Interface mutations in a minibinder against a Bacillales phage portal protein

The site on this phage portal protein from Bacillales posed a mixed chemical problem: a helix bearing positive charges lay beside a partly nonpolar strand and a loop rich in leucine and proline. A binder had to accommodate charged groups, exposed backbone and hydrocarbon within one surface. All structures and effects on binding described here were predicted by a model, and none was measured.

Target sequence: MNLMKLIRNEVATDTSITIIRADQLGKLPPLPYATYKIIGDRKGRGRENLSHIDQPNALIETKSQERNATISFNIYGTSHDNAYEVASQLRKWFEGRGSLFLDSLDVAVASVSDVQNRTTFLVDSYDEKWGFDVIIRYMDMDEYEIDYFDKVEYEITIERE

Starting binder, 63 residues: NELLKGMSEEEIRAKAEENSRMWLAEQERYGEGVKASDFDPDDVFEGFYYSLVGQVKAANAQQ

In silico complex, binder last:
Amino acid sequence: MNLMKLIRNEVATDTSITIIRADQLGKLPPLPYATYKIIGDRKGRGRENLSHIDQPNALIETKSQERNATISFNIYGTSHDNAYEVASQLRKWFEGRGSLFLDSLDVAVASVSDVQNRTTFLVDSYDEKWGFDVIIRYMDMDEYEIDYFDKVEYEITIERE
Amino acid sequence: NELLKGMSEEEIRAKAEENSRMWLAEQERYGEGVKASDFDPDDVFEGFYYSLVGQVKAANAQQ
């Protein structure tokens, strides 16, 4: 399950804004819609944690670490005011209603930037564009089974500590 | 829109598929031919699907 898609799907449903993933887009059709792009995803603060669940014939190892992801939203509208209004509505979701949904996923909003005018001048027109960035913090989990032989070796190592 | 009230999930999917297909075709017209790497068709469909779900919910809640 892709966390970014879960977030996009919920905010799109809550706001009725069409939000599409975009990696370095050029000009787009002039309908009101939004794009999202993941511009960073890195280890956060805190160390990687390991935990173990002992079962009769197996040992389950779980690795977890906090990660930070930066999501860049850009809103394209039919007019300057329309794109700004939609960008503001989308931004508010992360400061309000969206926090309940994000909490349910154990996701925290580390920061939400102000809405910025990202409109660019083209040869004979403007690309009406407003946007903002969101930094989220989430826990990256990885789980695998350790077979009997590896379990015995693991237990011997722990006993020496 | 009055046509949004009472839409079934299958009708929503069909509309989202149509919208996403038309949107992708428009992007090809503006690019250097086919730029499939710029858009994931499944993601574009999902973008339209979930926003349409939101629109249908709003329409069903109001007259």
């Amino acid at each position: 399950m892709n966390l970014m898609k879960l977030i996009r799907n919920e905010v799109a449903t809550d706001t009725s804004i069409t939000i599409i993933r975009a990696d370095q887009l050029g000009k787009l059709p002039p309908l009101p819609y939004a794009t999202y792009k993941i511009i960073g995803d890195r280890k956060g603060r805190g160390r990687e944690n390991l935990s173990h669940i002992d079962q009769p014939n197996a040992l389950i190892e779980t690795k977890s670490q906090e990660r930070n992801a930066t999501i860049s939203f850009n809103i394209y509208g039919t007019s300057h005011d329309n794109a700004y209004e939609v960008a503001s509505q989308l931004r508010k979701w992360f400061e309000g209603r969206g926090s309940l949904f994000l909490d349910s996923l154990d996701v925290a909003v580390a920061s939400v930037s102000d809405v910025q005018n990202r409109t660019t001048f083209l040869v004979d027109s403007y690309d009406e564009k407003w946007g903002f960035d969101v930094i989220i913090r989430y826990m990256d989990m990885d789980e695998y089974e350790i077979d009997y032989f590896d379990k015995v070796e693991y237990e011997i190592t722990i006993e020496r500590e | 829109n009055e046509l949004l009230k009472g839409m079934s999930e299958e009708e929503i999917r069909a509309k989202a598929e149509e919208n996403s297909r038309m949107w992708l075709a428009e992007q090809e017209r503006y690019g250097e031919g086919v730029k499939a790497s710029d858009f994931d068709p499944d993601d574009v469909f999902e973008g339209f699907y979930y926003s349409l779900v939101g629109q249908v919910k709003a329409a069903n809640a109001q007259q």

Initially, the binder's second helix ran along target residues from K5 to R21. Its first helix set W23 against target I20, L28 and Y33, and the connecting loop reached target L25. Each variant was made from, and compared with, the working design, meaning the highest-ranked sequence up to that point. Mutations were carried forward only where stated.

G47→H, in the second helix, ranked far lower than the starting design. The glycine had only grazed target R8, T18 and I19, and with histidine the binder could not be placed reliably. Glycine's lack of a side chain may have allowed a close approach that an imidazole ring obstructed.

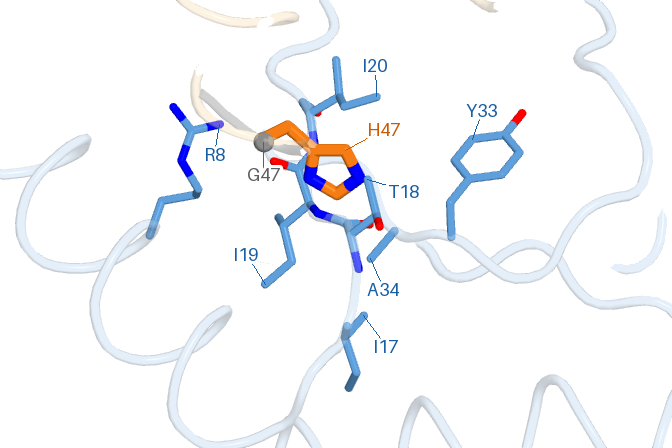
G47→H laid onto the earlier pose near target R8, T18 and I19, with the old residue in gray, the new in orange and the target's in blue. The close-ups each come from a single predicted structure, whose polar contacts are dashed; the text counts only contacts that most of the models share.

The neighbouring mutation E46→I also ranked far lower. Glutamate had formed salt bridges with K5 and R8 on the target helix, whereas the variant had no dependable binding mode. Isoleucine cannot pair with these positive charges, which probably accounted for the loss.

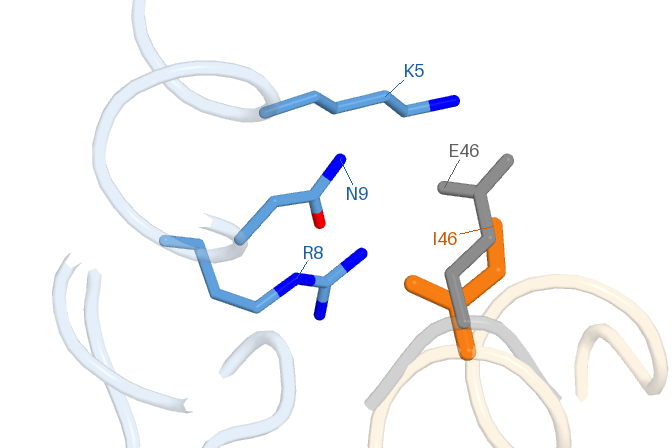
E46→I beside target K5, R8 and N9.

With V44→E, in the same helix, the ranking fell steeply. Valine had rested against target I20, and no convincing complex emerged after its replacement. Burying a carboxylate against this hydrocarbon would presumably strip it of water with little compensation.

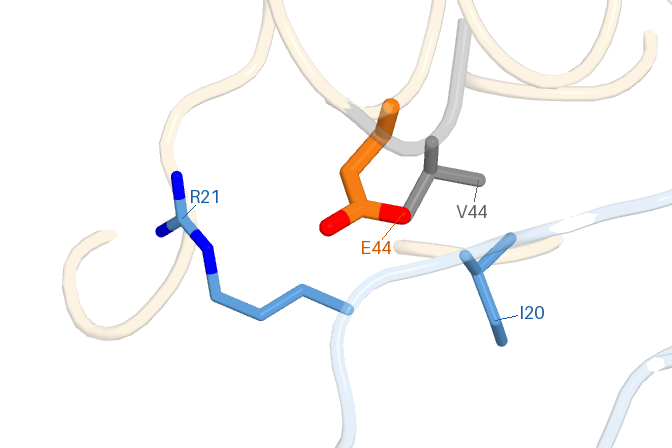
V44→E beside target I20 and R21.

F39→Y/D43→E/G54→A, spanning the loop and second helix, ranked far below the working design. Binder F39 had packed against target L25, and G54 had brushed target T13 and S16. Binder D43 had made a salt bridge to target R8 and hydrogen bonds to Y36 and the R21 backbone. The variant's placement was uncertain, and although each mutation added bulk, their effects could not be separated here.

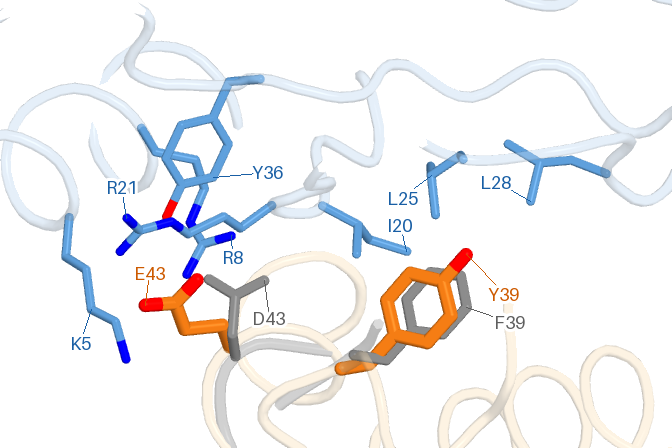
D43→E and F39→Y laid onto the earlier pose, with target R8, R21, L25 and Y36.

D43→Q/Y50→Q/S51→N, all in the second helix, likewise ranked far lower. Binder Y50 had lain against target N9, while S51 had nestled against target S16, I17 and T18, hydrogen-bonding to the threonine. No reliable arrangement remained. The lost charge at 43, the lost ring at 50 and the larger side chain at 51 were all possible causes.

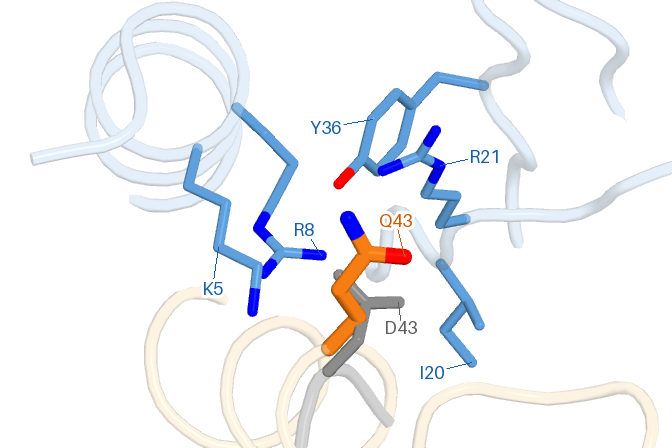
D43→Q laid onto the earlier pose, with target R8, R21 and Y36.

On its own, G54→A lowered the ranking sharply. The glycine's light contact with target T13 and S16 gave way to an ill-defined complex. Alanine usually stabilizes a helix relative to glycine, so the result suggested that even a methyl group crowded the target here.

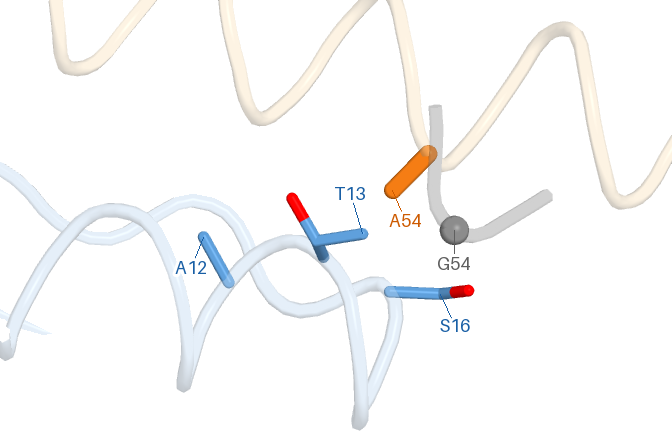
G54→A beside target A12, T13 and S16.

D43→E alone also ranked far lower. The charge was preserved, yet the aspartate's network with target R8, R21 and Y36 had no trustworthy counterpart in the variant. An extra methylene probably carried the carboxylate out of register with these partners. Either this mutation or G54→A was therefore enough to produce a large drop like that of the earlier combination containing both.

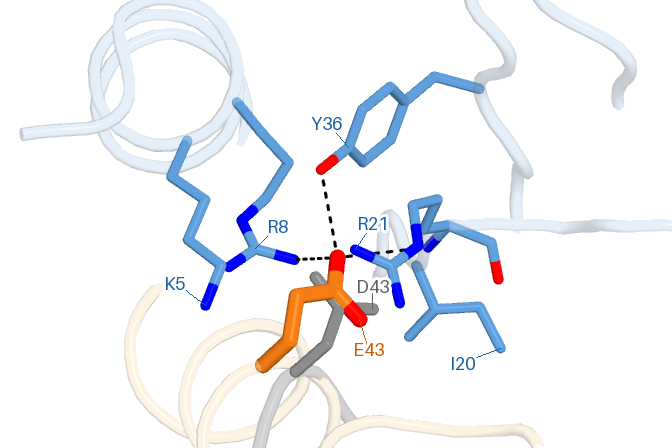
D43→E among target R8, R21 and Y36.

The G47→D variant fell well down the ranking. Aspartate might in principle have paired with nearby target R8, but the binder found no well-supported position. As with histidine, a lack of room against target T18 and I19 was a plausible explanation.

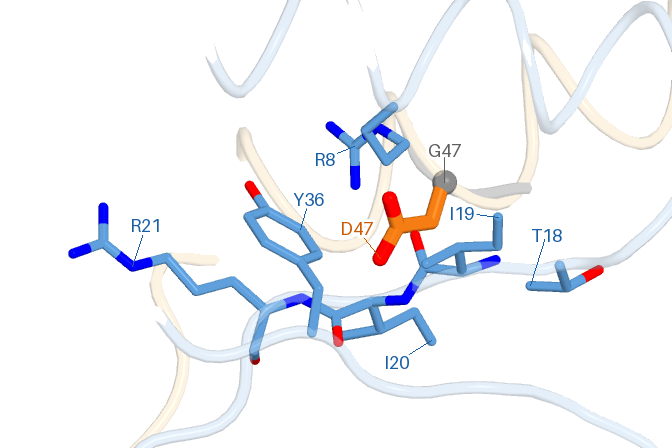
G47→D laid onto the earlier pose, with target R8, T18 and I19.

S51→Q ranked lower, though less severely than the preceding variants. Serine's fit against target S16 to T18, including its hydrogen bond, was replaced by an uncertain interface. Glutamine can also form hydrogen bonds, but was probably too long for a site suited to a short hydroxyl.

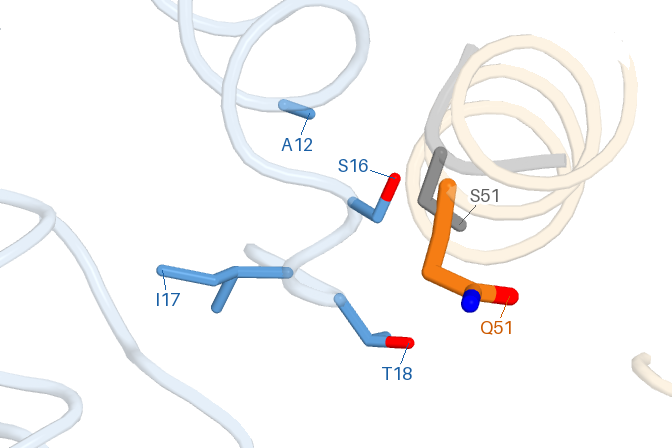
S51→Q beside target S16, I17 and T18.

G54→T produced a large drop in rank. Where glycine had skimmed target T13 and S16, threonine left the docking unresolved. Its hydroxyl offered no apparent benefit near these polar residues, consistent with the shortage of space inferred from alanine.

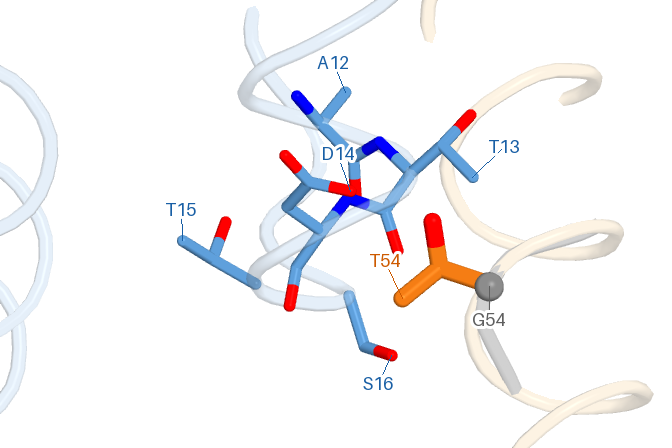
G54→T laid onto the earlier pose, with target A12, T13 and S16.

Q27→W/D43→W/Y50→S, affecting both helices, ranked far lower. Binder Q27 had packed against target P29, but the variant's contacts could not be assigned with confidence. Tryptophan in place of the charged D43 was a likely contributor, given that position's sensitivity, although the other mutations may also have mattered.

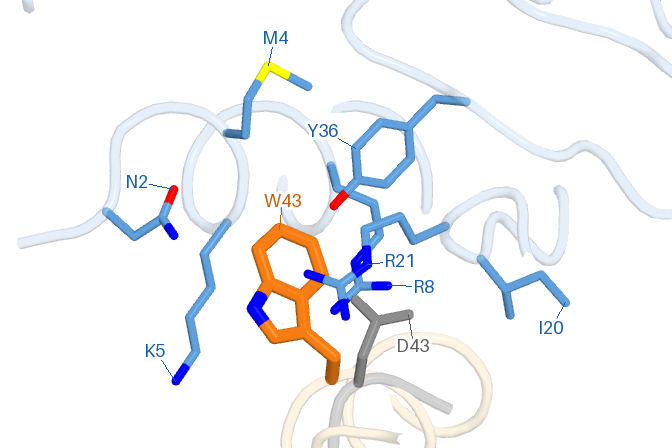
D43→W among target K5, R8, R21 and Y36.

Q27→S, in the first helix, ranked higher and became the working design. Packing against target P29 was exchanged for a hydrogen bond to the backbone of target K27. Elsewhere, binder D40 and D43 gained hydrogen bonds with target Q24, while packing was lost between V44 and target I20 and between S51 and target S16. The shorter side chain may have let the target loop settle differently against the binder.

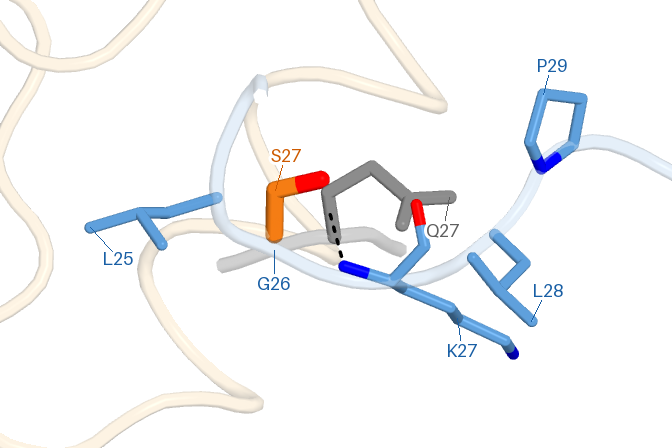
Q27→S beside target K27, L28 and P29.

At the adjacent position, E26→Q ranked lower. In the working design this glutamate made only glancing contact with target K27, and glutamine did the same. The contacts did not explain the result, although a longer-range attraction to the lysine may have been lost.

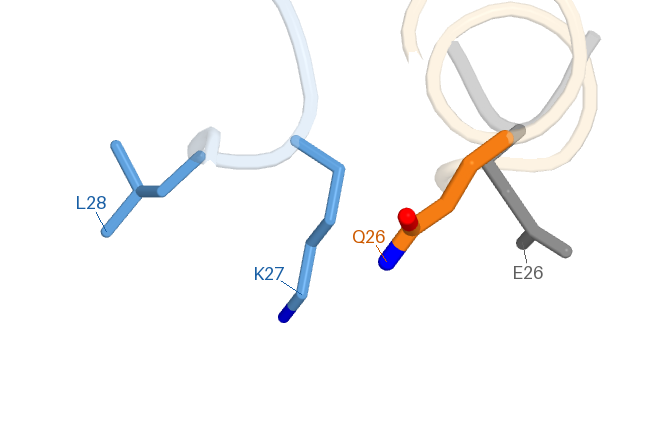
E26→Q beside target K27 and L28.

Y30→F/F39→S/Y50→F rose above the working design, and all three mutations were carried forward. In the first helix, Y30 had packed against target K27, whereas F30 had no persistent partner. In the loop, serine retained only a trace of F39's packing against target Q24 and L25. F50 kept the tyrosine's contact with target N9 and its backbone hydrogen bond to T13, suggesting that the hydroxyl was dispensable. These contacts gave no clear reason for the gain, and no single mutation could be credited.

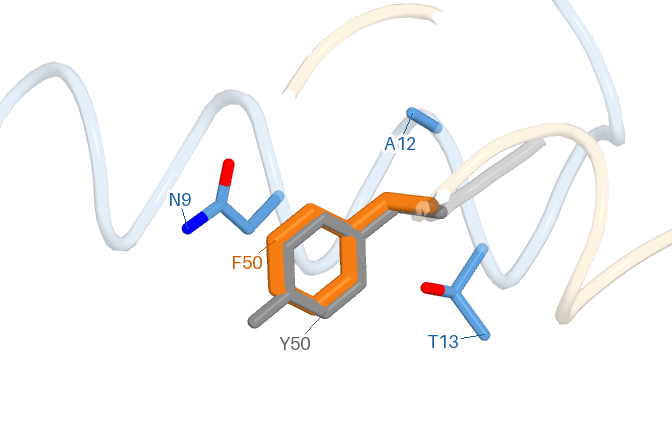
Y50→F beside target N9, A12 and T13.

V44→T ranked far lower. Valine, which was again packed against target I20 in the working design, gave way to a threonine hydrogen-bonded to target Q24. The two side chains are similar in shape, so the new bond appeared to be a poor trade for nonpolar contact. Together with V44→E, this pointed to a need for hydrocarbon at this position.

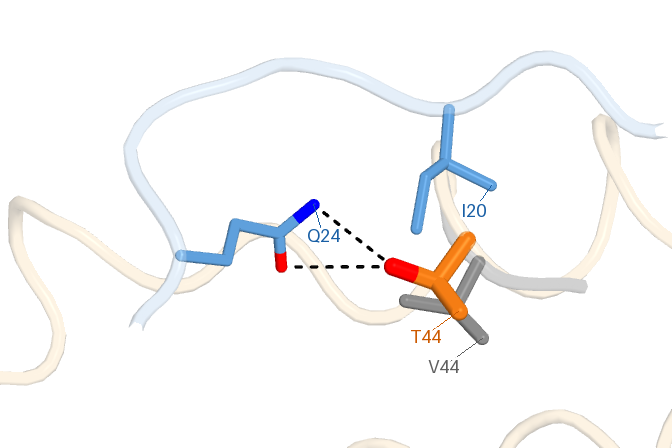
V44→T with target I20 and Q24.

The reversion S39→F ranked higher and was retained. Where serine had scarcely reached the target, phenylalanine packed against its I20, A22, Q24 and L28, probably burying more nonpolar surface. The binder also shifted, bringing F30 onto target P29 and V34 onto target Q24. Binder W23 lost contact with target K27, and the hydrogen bonds of D40 and D43 with target Q24 disappeared. The earlier three-mutation gain thus seemed to have come from the Y30→F/Y50→F pair, despite the serine.

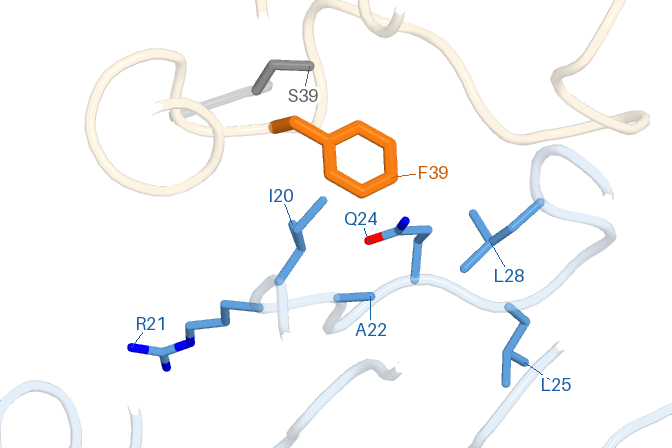
S39→F among target I20, A22, Q24 and L28.

F39→I/G47→W/F50→Q landed far below the working design. It removed the aromatic rings facing the target's loop and N9, put the largest side chain where glycine had approached target T18 and I19, and yielded no credible pose. Crowding at 47 would agree with the histidine and aspartate variants, but was not isolated here.

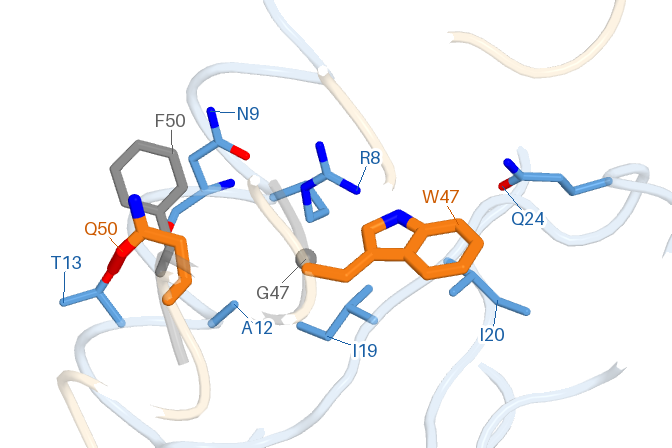
G47→W and F50→Q laid onto the earlier pose, with target R8, N9, T13 and I19.

S27→M ranked higher and was kept. After the shift in pose, serine had been left without a steady target contact, whereas methionine reached target P29 and Y33. Its flexible, nonpolar side chain plausibly suited both rings. Binder E26 also gained packing against target L31, and E32 gained packing and a backbone-to-backbone hydrogen bond with target K27. In exchange, binder W23, V34 and D43 lost packing against target P29, Q24 and R21, respectively.

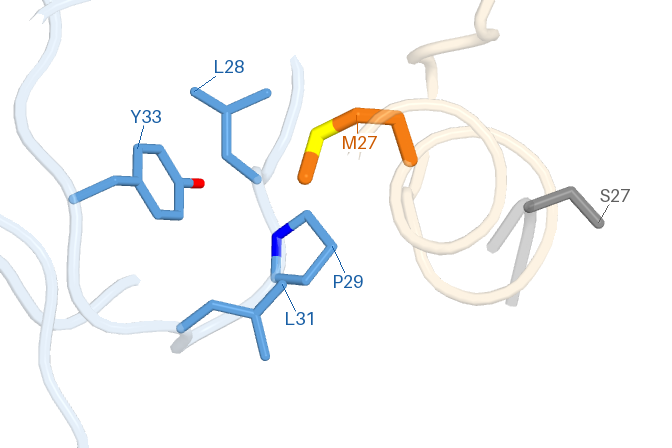
S27→M with the old binder laid onto the new pose, beside target P29, L31 and Y33.

The best design overall carried Q27→M/Y30→F/Y50→F relative to the start, with F39 restored. It ranked far higher than the starting binder, and its interface was predicted with confidence.

Final binder sequence: NELLKGMSEEEIRAKAEENSRMWLAEMERFGEGVKASDFDPDDVFEGFYFSLVGQVKAANAQQ

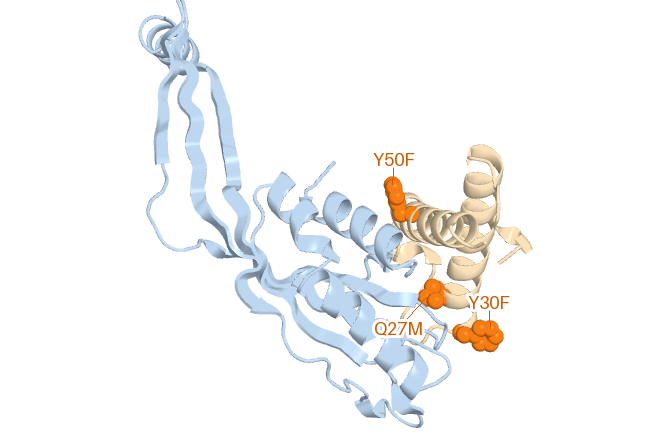
The whole final complex, with the target in pale blue, the binder in pale orange and side chains differing from the start as orange spheres.

Taken together, the predictions favored a closely fitted second helix in the binder. Aspartate at 43 engaged target R8 and the R21 backbone, and glutamate at 46 paired with target K5 and R8. Glycine was preferred at 47 and 54, and a small serine at 51 supplied a hydrogen bond to target T18. Nonpolar V44 and F48 covered target I20, while an aromatic ring at 50 lay against target N9. Beyond that helix, the predictions favored phenylalanine at 39 against target A22 and Q24, and methionine at 27 against target P29 and Y33, flanked by binder W23 and F30. The roles of W23 and F48 rested on modelled contacts alone, since neither was mutated. For predicted binding, the changes to avoid were adding a side chain at 47 or 54, lengthening the one at 43 or 51, introducing polarity at 44, and removing the negative charge at 46 or, less severely, at 26.